The binder covers the exposed edge of a β-sheet, and the largely hydrophobic face beside it, on an ATP-binding cassette domain-containing protein from Klebsiella.

Target sequence: LRRNIIAYVPQSEEIDWSFPVLVEDVVMMGRYGHMGMLRRAGKEDRRIVNDALERVDMLPYRHRQIGELSGGQKKRVFLARSIAQRGKVILLDEPFTGVDVNTEKKIITLLGELKVEGSTLVVSTHNL

Starting 88-residue minibinder: GLEEQAKEARKIMEEEIKEYEKEEDPANNKFTVEFPLKIAAGERRVKLEILFSPNKSKEEAVKDLKEIADLFREIVFILYESAEAAAQ

In silico complex, binder last:
């Protein structure tokens, strides 16, 4: 229904296992809503994916399997997926839980950039 | 059930938007809303912080918040599924 409006970045504990696909394939999933309407991937989608990976410092890893990455690296790949989707709203579910200080700093910097570019960020935390 | 929780969360969001509209601080680029979310393992308190471009006017921010309120069912359903998965 609103495939291109909300880009979802899951919390790291839900990013698990099951995964023979490459980093670039995960990020390309952010483009699938656009391809469903147009029914094909093109050079533009690949450029957007590479640009998103560059923004999170993961472009050299684009051909690696997602399961080979650290938790912080996986978080950045899923953030790149949200960037590639180009949704108006980015929903981040506990984005800083379980990440090291270096990764946290990179995420904060990137979120600031996305905010200036006009994205609306929705950051979720859950408490008992 | 979940539909009713989503409707209640949306009402809470809409009330917070009205309070935000009354705020006289024109430089406010952050909005916060909290609502309960009941999952099988118990009740969670969800806090959403909504962050805007510093270049947005208050009127533009309110427009964005109302659009997010229109998406609240989807947002609450996503967060419910996430919270249920994390509790397992």
């Amino acid at each position: 229904l609103r495939r291109n409006i909300i880009a979802y970045v899951p919390q790291s504990e839900e990013i698990d296992w099951s995964f023979p696909v490459l980093v670039e394939d995960v990020v390309m999933m952010g483009r699938y809503g656009h391809m469903g309407m147009l029914r094909r991937a093109g050079k533009e989608d690949r450029r957007i994916v590479n640009d998103a990976l560059e923004r999170v410092d993961m472009l050299p890893y684009r051909h690696r399997q997602i399961g080979e990455l650290s938790g912080g690296q996986k978080k950045r790949v899923f953030l790149a997926r949200s960037i590639a989707q180009r949704g108006k709203v980015i929903l981040l579910d506990e984005p800083f839980t379980g990440v090291d200080v270096n990764t946290e700093k990179k995420i904060i910097t990137l979120l600031g950039e996305l905010k200036v570019e006009g994205s609306t960020l929705v950051v979720s935390t859950h408490n008992l | 059930g979940l539909e009713e929780q989503a409707k209640e969360a949306r009402k809470i969001m809409e009330e917070e938007i009205k309070e935000y509209e009354k705020e006289e601080d024109p430089a406010n680029n952050k909005f916060t809303v909290e609502f309960p979310l009941k999952i099988a393992a118990g009740e969670r308190r969800v806090k959403l912080e909504i962050l805007f471009s510093p270049n947005k006017s208050k009127e533009e921010a309110v427009k964005d918040l109302k659009e997010i309120a229109d998406l609240f069912r989807e947002i609450v359903f996503i967060l419910y599924e996430s919270a249920e998965a994390a509790a397992q």

The binder's second strand extends the sheet through backbone hydrogen bonds to target Leu121, Val123, Thr125 and Asn127. Its second helix lies across target Ile6, Tyr8 and Leu91 and reaches the polar Gln11 and Asp93. Binder residues discussed below are numbered 43 to 86; all others belong to the target.

Each candidate is made from, and compared with, the baseline, the best design so far. All structures and binding effects here are computed, and would need experiments to confirm them.

## Candidate 1

The substitutions are E49L, K56Q, D70Y and A86Q. Binder Glu49 pairs through its backbone with target Val123, Lys56 and Ala86 only graze the target, and Asp70 has no lasting contact.

Predicted affinity falls sharply. Leu49 keeps the backbone bond and Gln86 adds a hydrogen bond to target Gln11, so the contacts leave the loss unexplained.

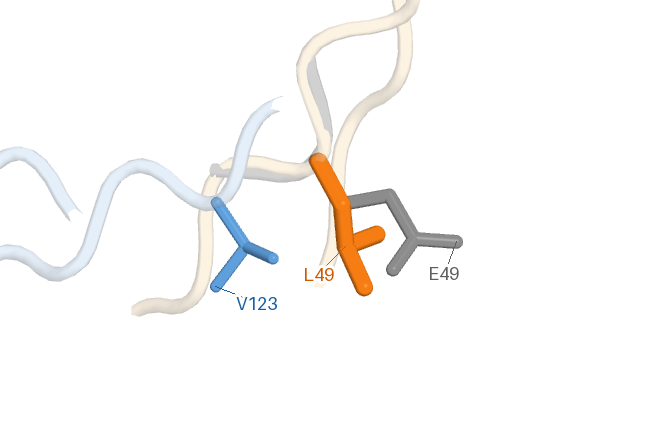
E49L is shown with the old side chain in gray, the new one in orange and target Val123 in blue. The close-ups each come from a single predicted structure, whose polar contacts are dashed; some don't hold up in repeat predictions, and the text doesn't count them.

## Candidate 2

L48M and E49S alter the strand, D64P and I75V the helix. Leu48 rests against target Val122 and Ser124, Glu49 pairs with Val123, Asp64 brushes Thr120, and Ile75 meets Ile6.

This candidate is much less likely to bind, by the model. Met48 loses Ser124 and Val75 scarcely reaches Ile6. Thinner packing may contribute, as may proline, which lacks the amide hydrogen used in helical bonding.

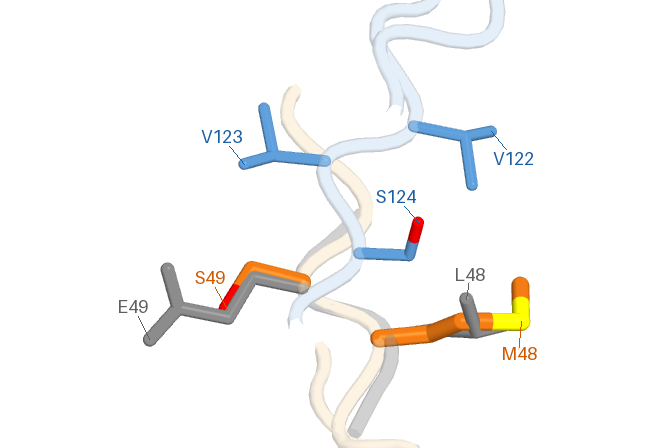
L48M and E49S appear beside target Val122, Val123 and Ser124.

## Candidate 3

R45T, L48W, S82N and A86Q come together. Arg45 pairs with and leans on target Asn127, Leu48 covers Val122 and Ser124, Ser82 hydrogen-bonds to Gln11 and Asp93, and Ala86 is peripheral.

The set is predicted to be tolerated, and the baseline stays. Trp48 reaches target Leu91 and hydrogen-bonds to Ser124, Asn82 switches to Tyr8, and Gln86 bonds to Ser12, while Thr45 keeps only the backbone pairing. Gains and losses may cancel.

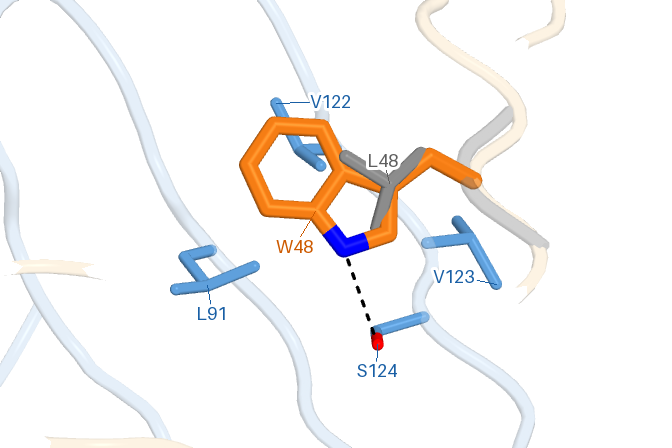
L48W is shown with target Leu91, Val122 and Ser124.

## Candidate 4

L48F enlarges the side chain over target Val122 and Ser124, and E49R reverses the charge opposite Val123.

Predicted affinity falls steeply, although both positions keep their contacts. Since the larger tryptophan is accommodated at 48 in candidate 3, suspicion leans toward the loss of Glu49, which all the damaging sets so far share.

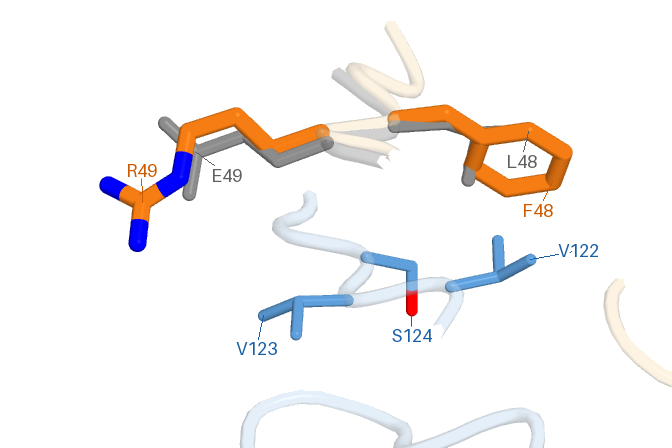
L48F and E49R lie alongside target Val122, Val123 and Ser124.

## Candidate 5

The helix receives I78T, L79S, A83V and A85M. Ile78 sits against target Tyr8 and Leu91; the other three make only glancing contacts.

Predicted affinity is essentially unchanged, and nothing is carried forward. Thr78 keeps both partners, perhaps because it is branched like isoleucine. Val83 meets target His126, while Ser79 and Met85 have no steady partner.

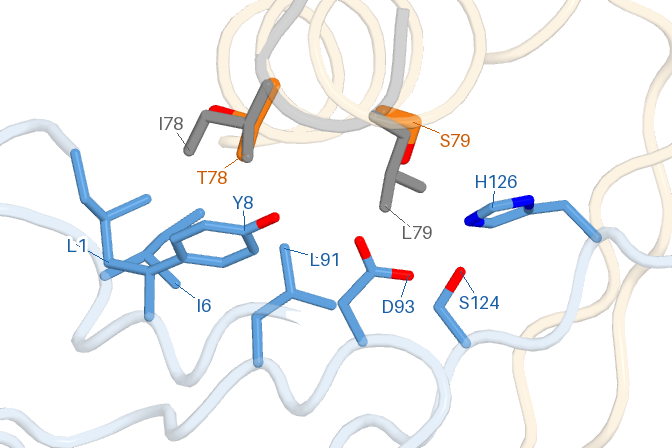
I78T and L79S are shown with target residues including Tyr8, Leu91 and Asp93.

## Candidate 6

This candidate combines L48I, E49D, I68L and A86V. Leu48 contacts target Val122 and Ser124, Glu49 pairs with Val123, and Ile68 and Ala86 touch the target lightly.

It is about as likely to bind as the baseline, by the model, and is set aside. Ile48 loosens, whereas Leu68 settles against target Val89 and Val122, and Val86 against Glu13 and Glu14. Aspartate preserves the negative charge at 49, which may matter, although no charged partner is evident.

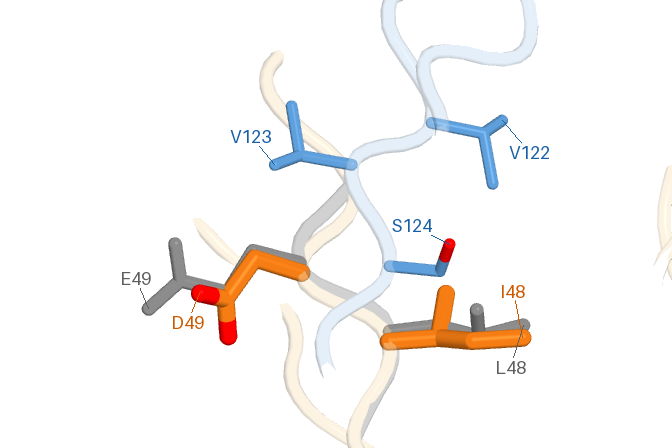
L48I and E49D appear with target Val122, Val123 and Ser124.

## Candidate 7

D64R, L71E, E74D and I78L all lie in the helix. Asp64 brushes target Thr120, Leu71 covers Ile5 and Ile6, Glu74 meets Ile6, and Ile78 contacts Tyr8 and Leu91.

Predicted affinity rises, and this becomes the baseline. Arg64 lies along target Lys88, Val89 and Thr120 and hydrogen-bonds to Thr120. The other substituted positions lose some contact, but binder Ser53, Ile68 and Ile75 gain packing. Arginine's reach plausibly outweighs repulsion from Lys88, though these substitutions cannot be credited separately.

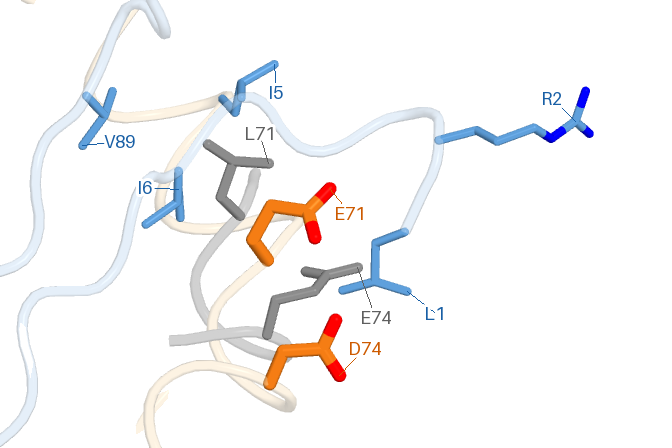
L71E and E74D are shown with target residues including Leu1, Ile5 and Ile6.

## Candidate 8

F52I and R64K change two residues that contact target Thr120, one from the loop after the strand and one from the helix.

The pair is predicted to be damaging. Ile52 leaves Thr120, while Lys64 still touches it but loses the hydrogen bond and the packing against Lys88 and Val89. The aromatic ring, arginine's broad hydrogen-bonding tip, or both may be missed.

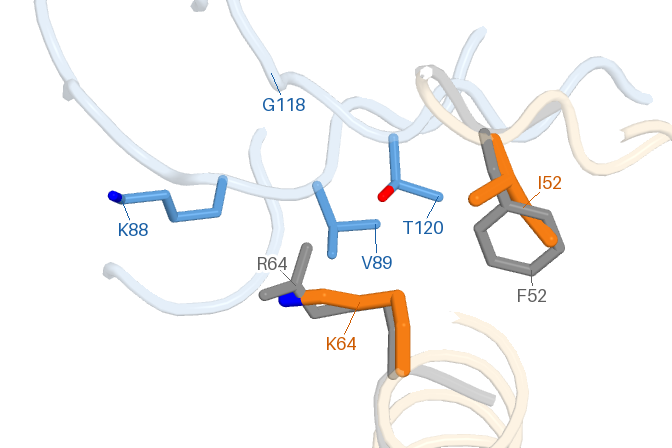
R64K and F52I appear with target Lys88, Val89, Gly118 and Thr120.

## Candidate 9

K47S shortens a residue paired with target Thr125, and L78Y replaces the leucine against target Tyr8.

Predicted affinity holds level, so the baseline stays. Ser47 retains the backbone bond and Tyr78 still meets Tyr8. Position 78 seems permissive, since isoleucine, threonine, leucine and tyrosine all make that contact.

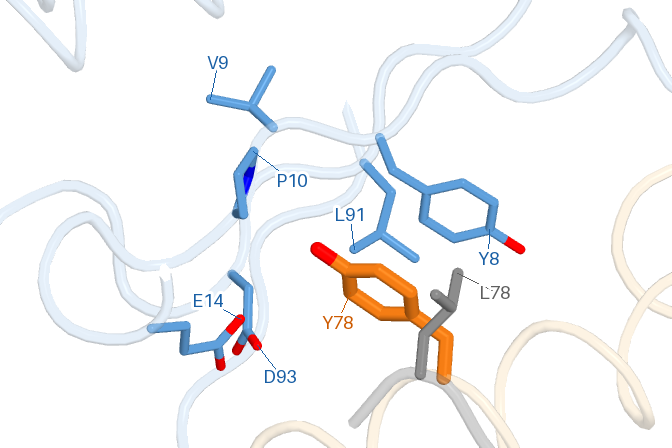
L78Y is shown with target Tyr8, Leu91 and nearby residues.

## Candidate 10

Here the substitutions are L48I, L51I, L79F and A86G. Leu48 contacts target Val122 and Ser124, Leu51 pairs with Leu121, Leu79 meets Asp93, and Ala86 grazes Gln11.

By the model, binding becomes far less likely. Ile51 keeps its backbone bond and Phe79 adds target Leu91 and Ser124, but Ile48 loosens and binder Ile75 loses Ile6. As L48I is tolerated in candidate 6, its companions may be responsible; perhaps the bulky Phe79 shifts the helix.

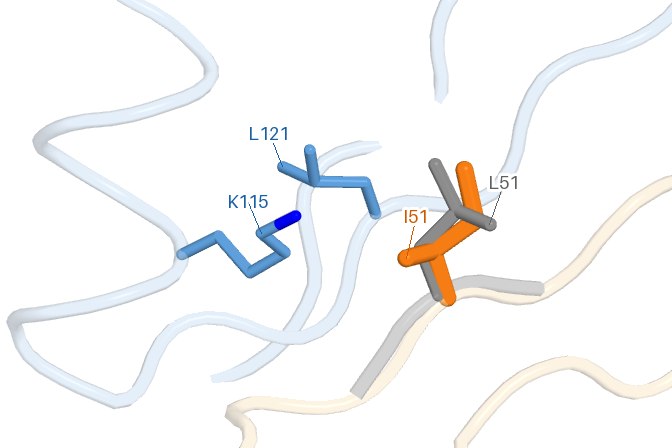
L51I appears beside target Lys115 and Leu121.

## Candidate 11

K56R and A83G affect the rim, where Lys56 skims target Gly118 and Thr120, and Ala83 skims His126.

Both together are predicted to be tolerated, but are not kept. Arg56 bonds to the backbone of Gly118 and Gly83 loses contact. A peripheral hydrogen bond may earn little because water competes for the same groups.

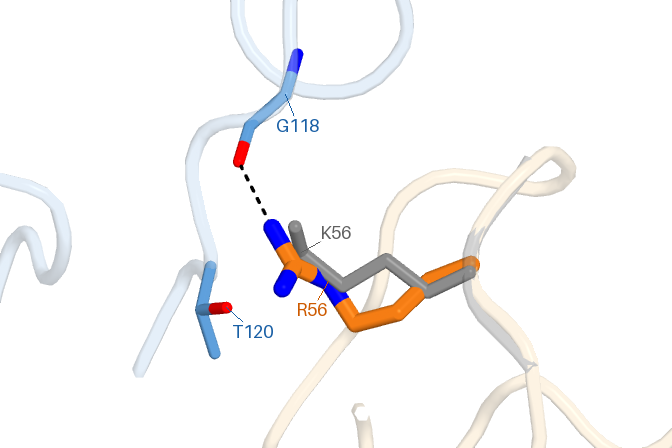
K56R is shown with target Gly118 and Thr120.

## Candidate 12

E49A and E67R remove two acidic side chains. Glu49 pairs with target Val123, and Glu67 has no steady partner.

Predicted affinity falls. Ala49 keeps the pairing and Arg67 brushes target Ile5, while binder Ser53 loses Gly118 and Arg64 loses Val89. This again fits a preference for an acid at 49, although E67R could contribute.

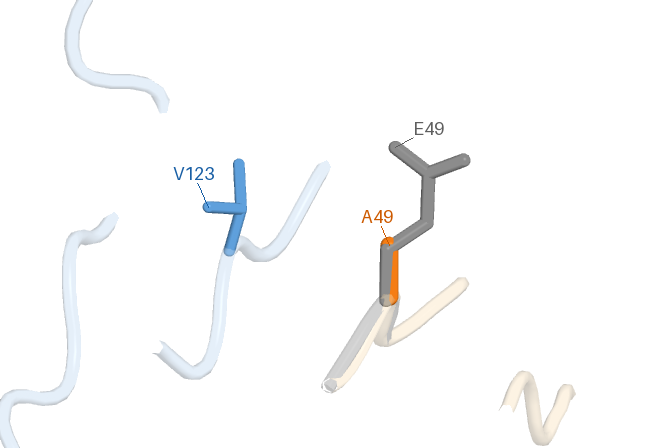
E49A appears opposite target Val123.

## Candidate 13

L51F is combined with K56M. Leu51 engages target Leu121 through its backbone, and Lys56 lightly touches Gly118 and Thr120.

The pair is predicted to be advantageous and joins the baseline. Phe51 keeps the backbone bond and lays its ring against Leu121 and Val123, while binder Pro54 gains target Lys115 and Val116, and Leu79 gains His126. Met56 only grazes Thr120, so burial of hydrophobic surface by the ring is the likelier explanation.

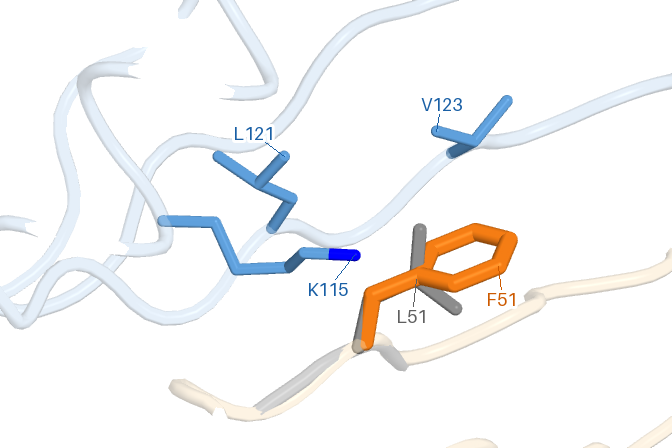
L51F is shown with target Lys115, Leu121 and Val123.

## Candidate 14

F51P replaces the ring over target Leu121 and Val123, and I75L reshapes the side chain against Ile6 and Leu91.

The result is less likely to bind, by the model. Pro51 touches Leu121 but has no amide hydrogen to donate, and the backbone bond disappears. Binder Phe52 and Ser53 lose contacts, and Leu75 loses Ile6. Fraying at the strand's end is a plausible cause.

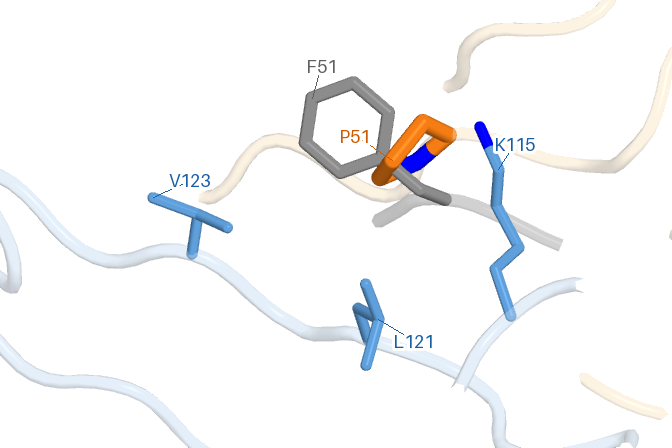
F51P appears with target Lys115, Leu121 and Val123.

## Candidate 15

S53Y, E67H, E71D and S82N are made together. Ser53 bonds to the backbone of target Lys115 and touches Gly118, Glu67 grazes Lys88, Glu71 meets Ile6, and Ser82 bonds to Gln11 and Asp93.

Predicted affinity falls a long way. Tyr53 stays in contact but loses its hydrogen bond, binder Pro54 loses its packing, and Asn82 keeps Asp93 but not Gln11. With S82N tolerated in candidate 3, crowding of the loop by tyrosine is a reasonable suspect.

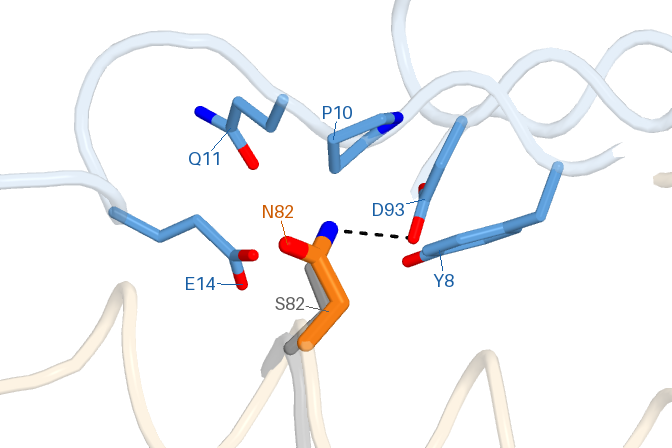
S82N is shown with target residues including Tyr8, Gln11 and Asp93.

## Candidate 16

K47R and E71N accompany two reversions, F51L and R64D. Lys47 pairs with target Thr125, Glu71 meets Ile6, Phe51 covers Leu121 and Val123, and Arg64 spans Lys88, Val89 and Thr120.

This set is predicted to be damaging. Arg47 and Asn71 keep their contacts, while Leu51 and Asp64 retain hydrogen bonds but lose packing. That suggests side-chain coverage at 51, 64 or both adds something beyond hydrogen bonding.

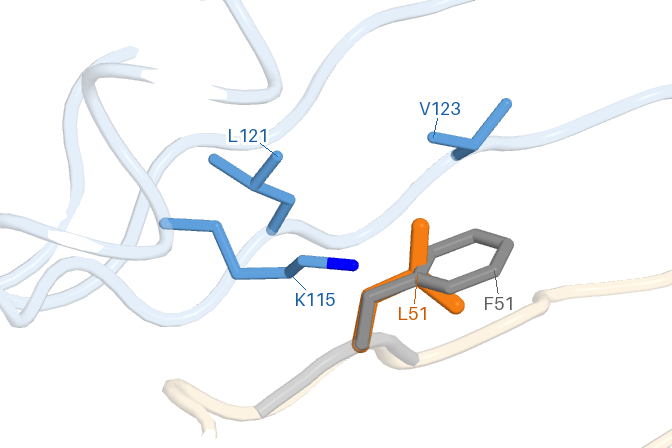
F51L appears beside target Lys115, Leu121 and Val123.

## Candidate 17

The substitutions are E49V, F51T, E71W and A83H. Glu49 pairs with target Val123, Phe51 covers Leu121 and Val123, Glu71 meets Ile6, and Ala83 skims His126.

Binding is less likely, by the model. Trp71 spreads over target Arg2, Ile5 and Ile6, and His83 bonds to His126, but Val49 and Thr51 offer only backbone pairing. Losing the ring or the acid may outweigh the new helix contacts.

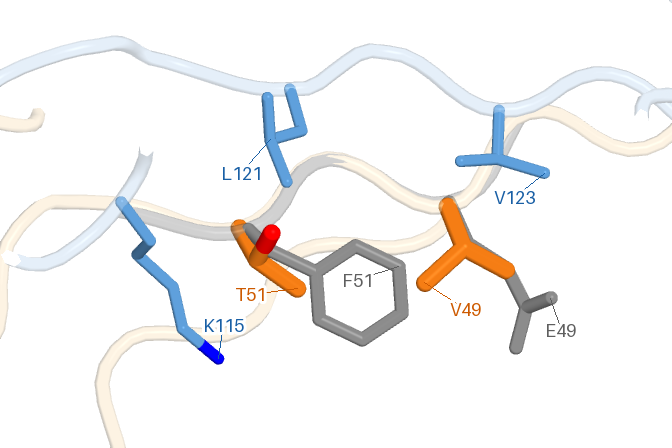
F51T and E49V are shown with target Lys115, Leu121 and Val123.

## Candidate 18

I50E changes the isoleucine against target Val122, and E71R reverses the charge beside target Ile6.

The pair is predicted to be severely damaging. Glu50 still meets Val122, and Arg71 adds Ile5. The probable cost is stripping water from a carboxylate to hold it against a hydrophobic surface, though I50E is not tested alone.

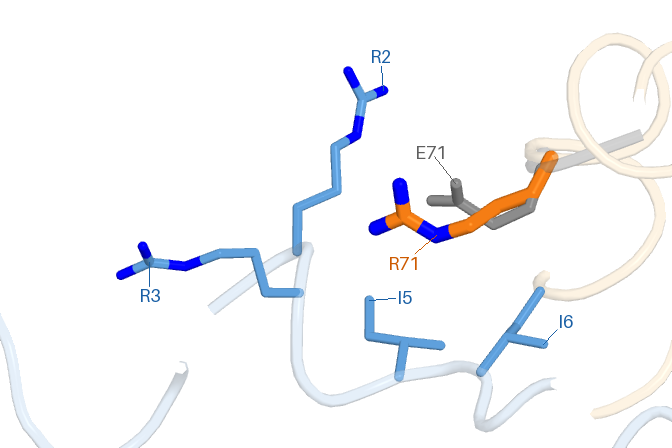
E71R appears with target Arg2, Arg3, Ile5 and Ile6.

## Candidate 19

E43A, L48P, P54Q and L79R span strand, loop and helix. Glu43 grazes target Asn127 and Leu128, Leu48 covers Val122 and Ser124, Pro54 meets Lys115 and Val116, and Leu79 contacts Asp93 and His126.

Predicted affinity falls heavily. Arg79 forms salt bridges with target Glu14 and Asp93, but Pro48 and Gln54 hardly reach their partners, and binder Phe52, Ser53 and Ile68 lose contacts. Proline probably distorts the strand, and the salt bridges apparently cannot compensate for that and a loosened loop.

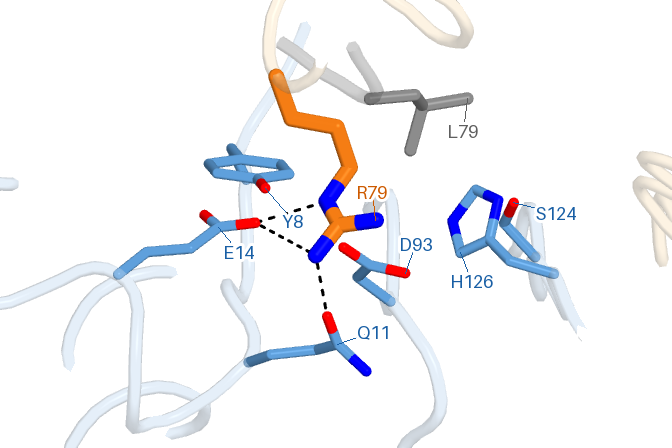
L79R is shown with target residues including Gln11, Glu14, Asp93 and His126.

## The resulting design

The best design is candidate 13, which carries L51F, K56M, D64R, L71E, E74D and I78L. Its predicted affinity is far above that of the start, and its interface is modelled with confidence.

Final sequence: GLEEQAKEARKIMEEEIKEYEKEEDPANNKFTVEFPLKIAAGERRVKLEIFFSPNMSKEEAVKRLKEIADEFRDIVFLLYESAEAAAQ

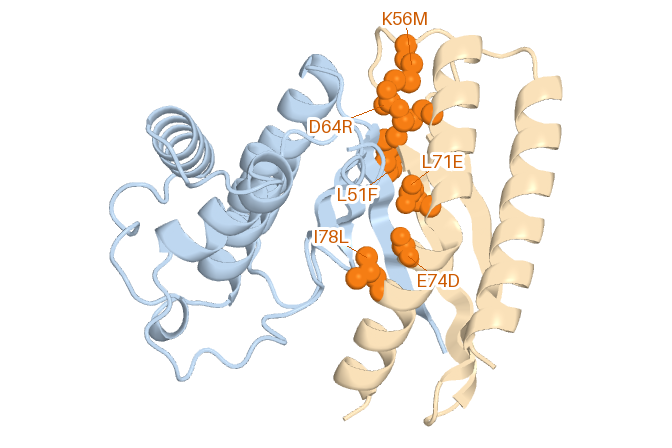
The final complex shows the target in pale blue and the binder in pale orange, with side chains that differ from the start as orange spheres.

## What the target wants

The predictions favor an unbroken binder strand whose positions 45, 47, 49 and 51 pair with the target's sheet edge. They favor hydrophobic side chains at 48 and 50 over target Val122, an aromatic ring at 51 over Leu121 and Val123, and an acid at 49, for reasons the contacts do not reveal. In the loop, they favor keeping Phe52, a small hydrogen-bonding Ser53 and Pro54.

Along the helix, the preferred pattern is arginine at 64 reaching target Thr120, aliphatic residues at 68 and 75 against Val89, Ile6 and Leu91, and a polar residue at 82 near Gln11 and Asp93, with more freedom at 78. These preferences are inferred from grouped substitutions. On that evidence, the predictions argue against proline in the strand, a charge at 50, bulk at 53, and trading strand or loop contacts for new ones at the rim.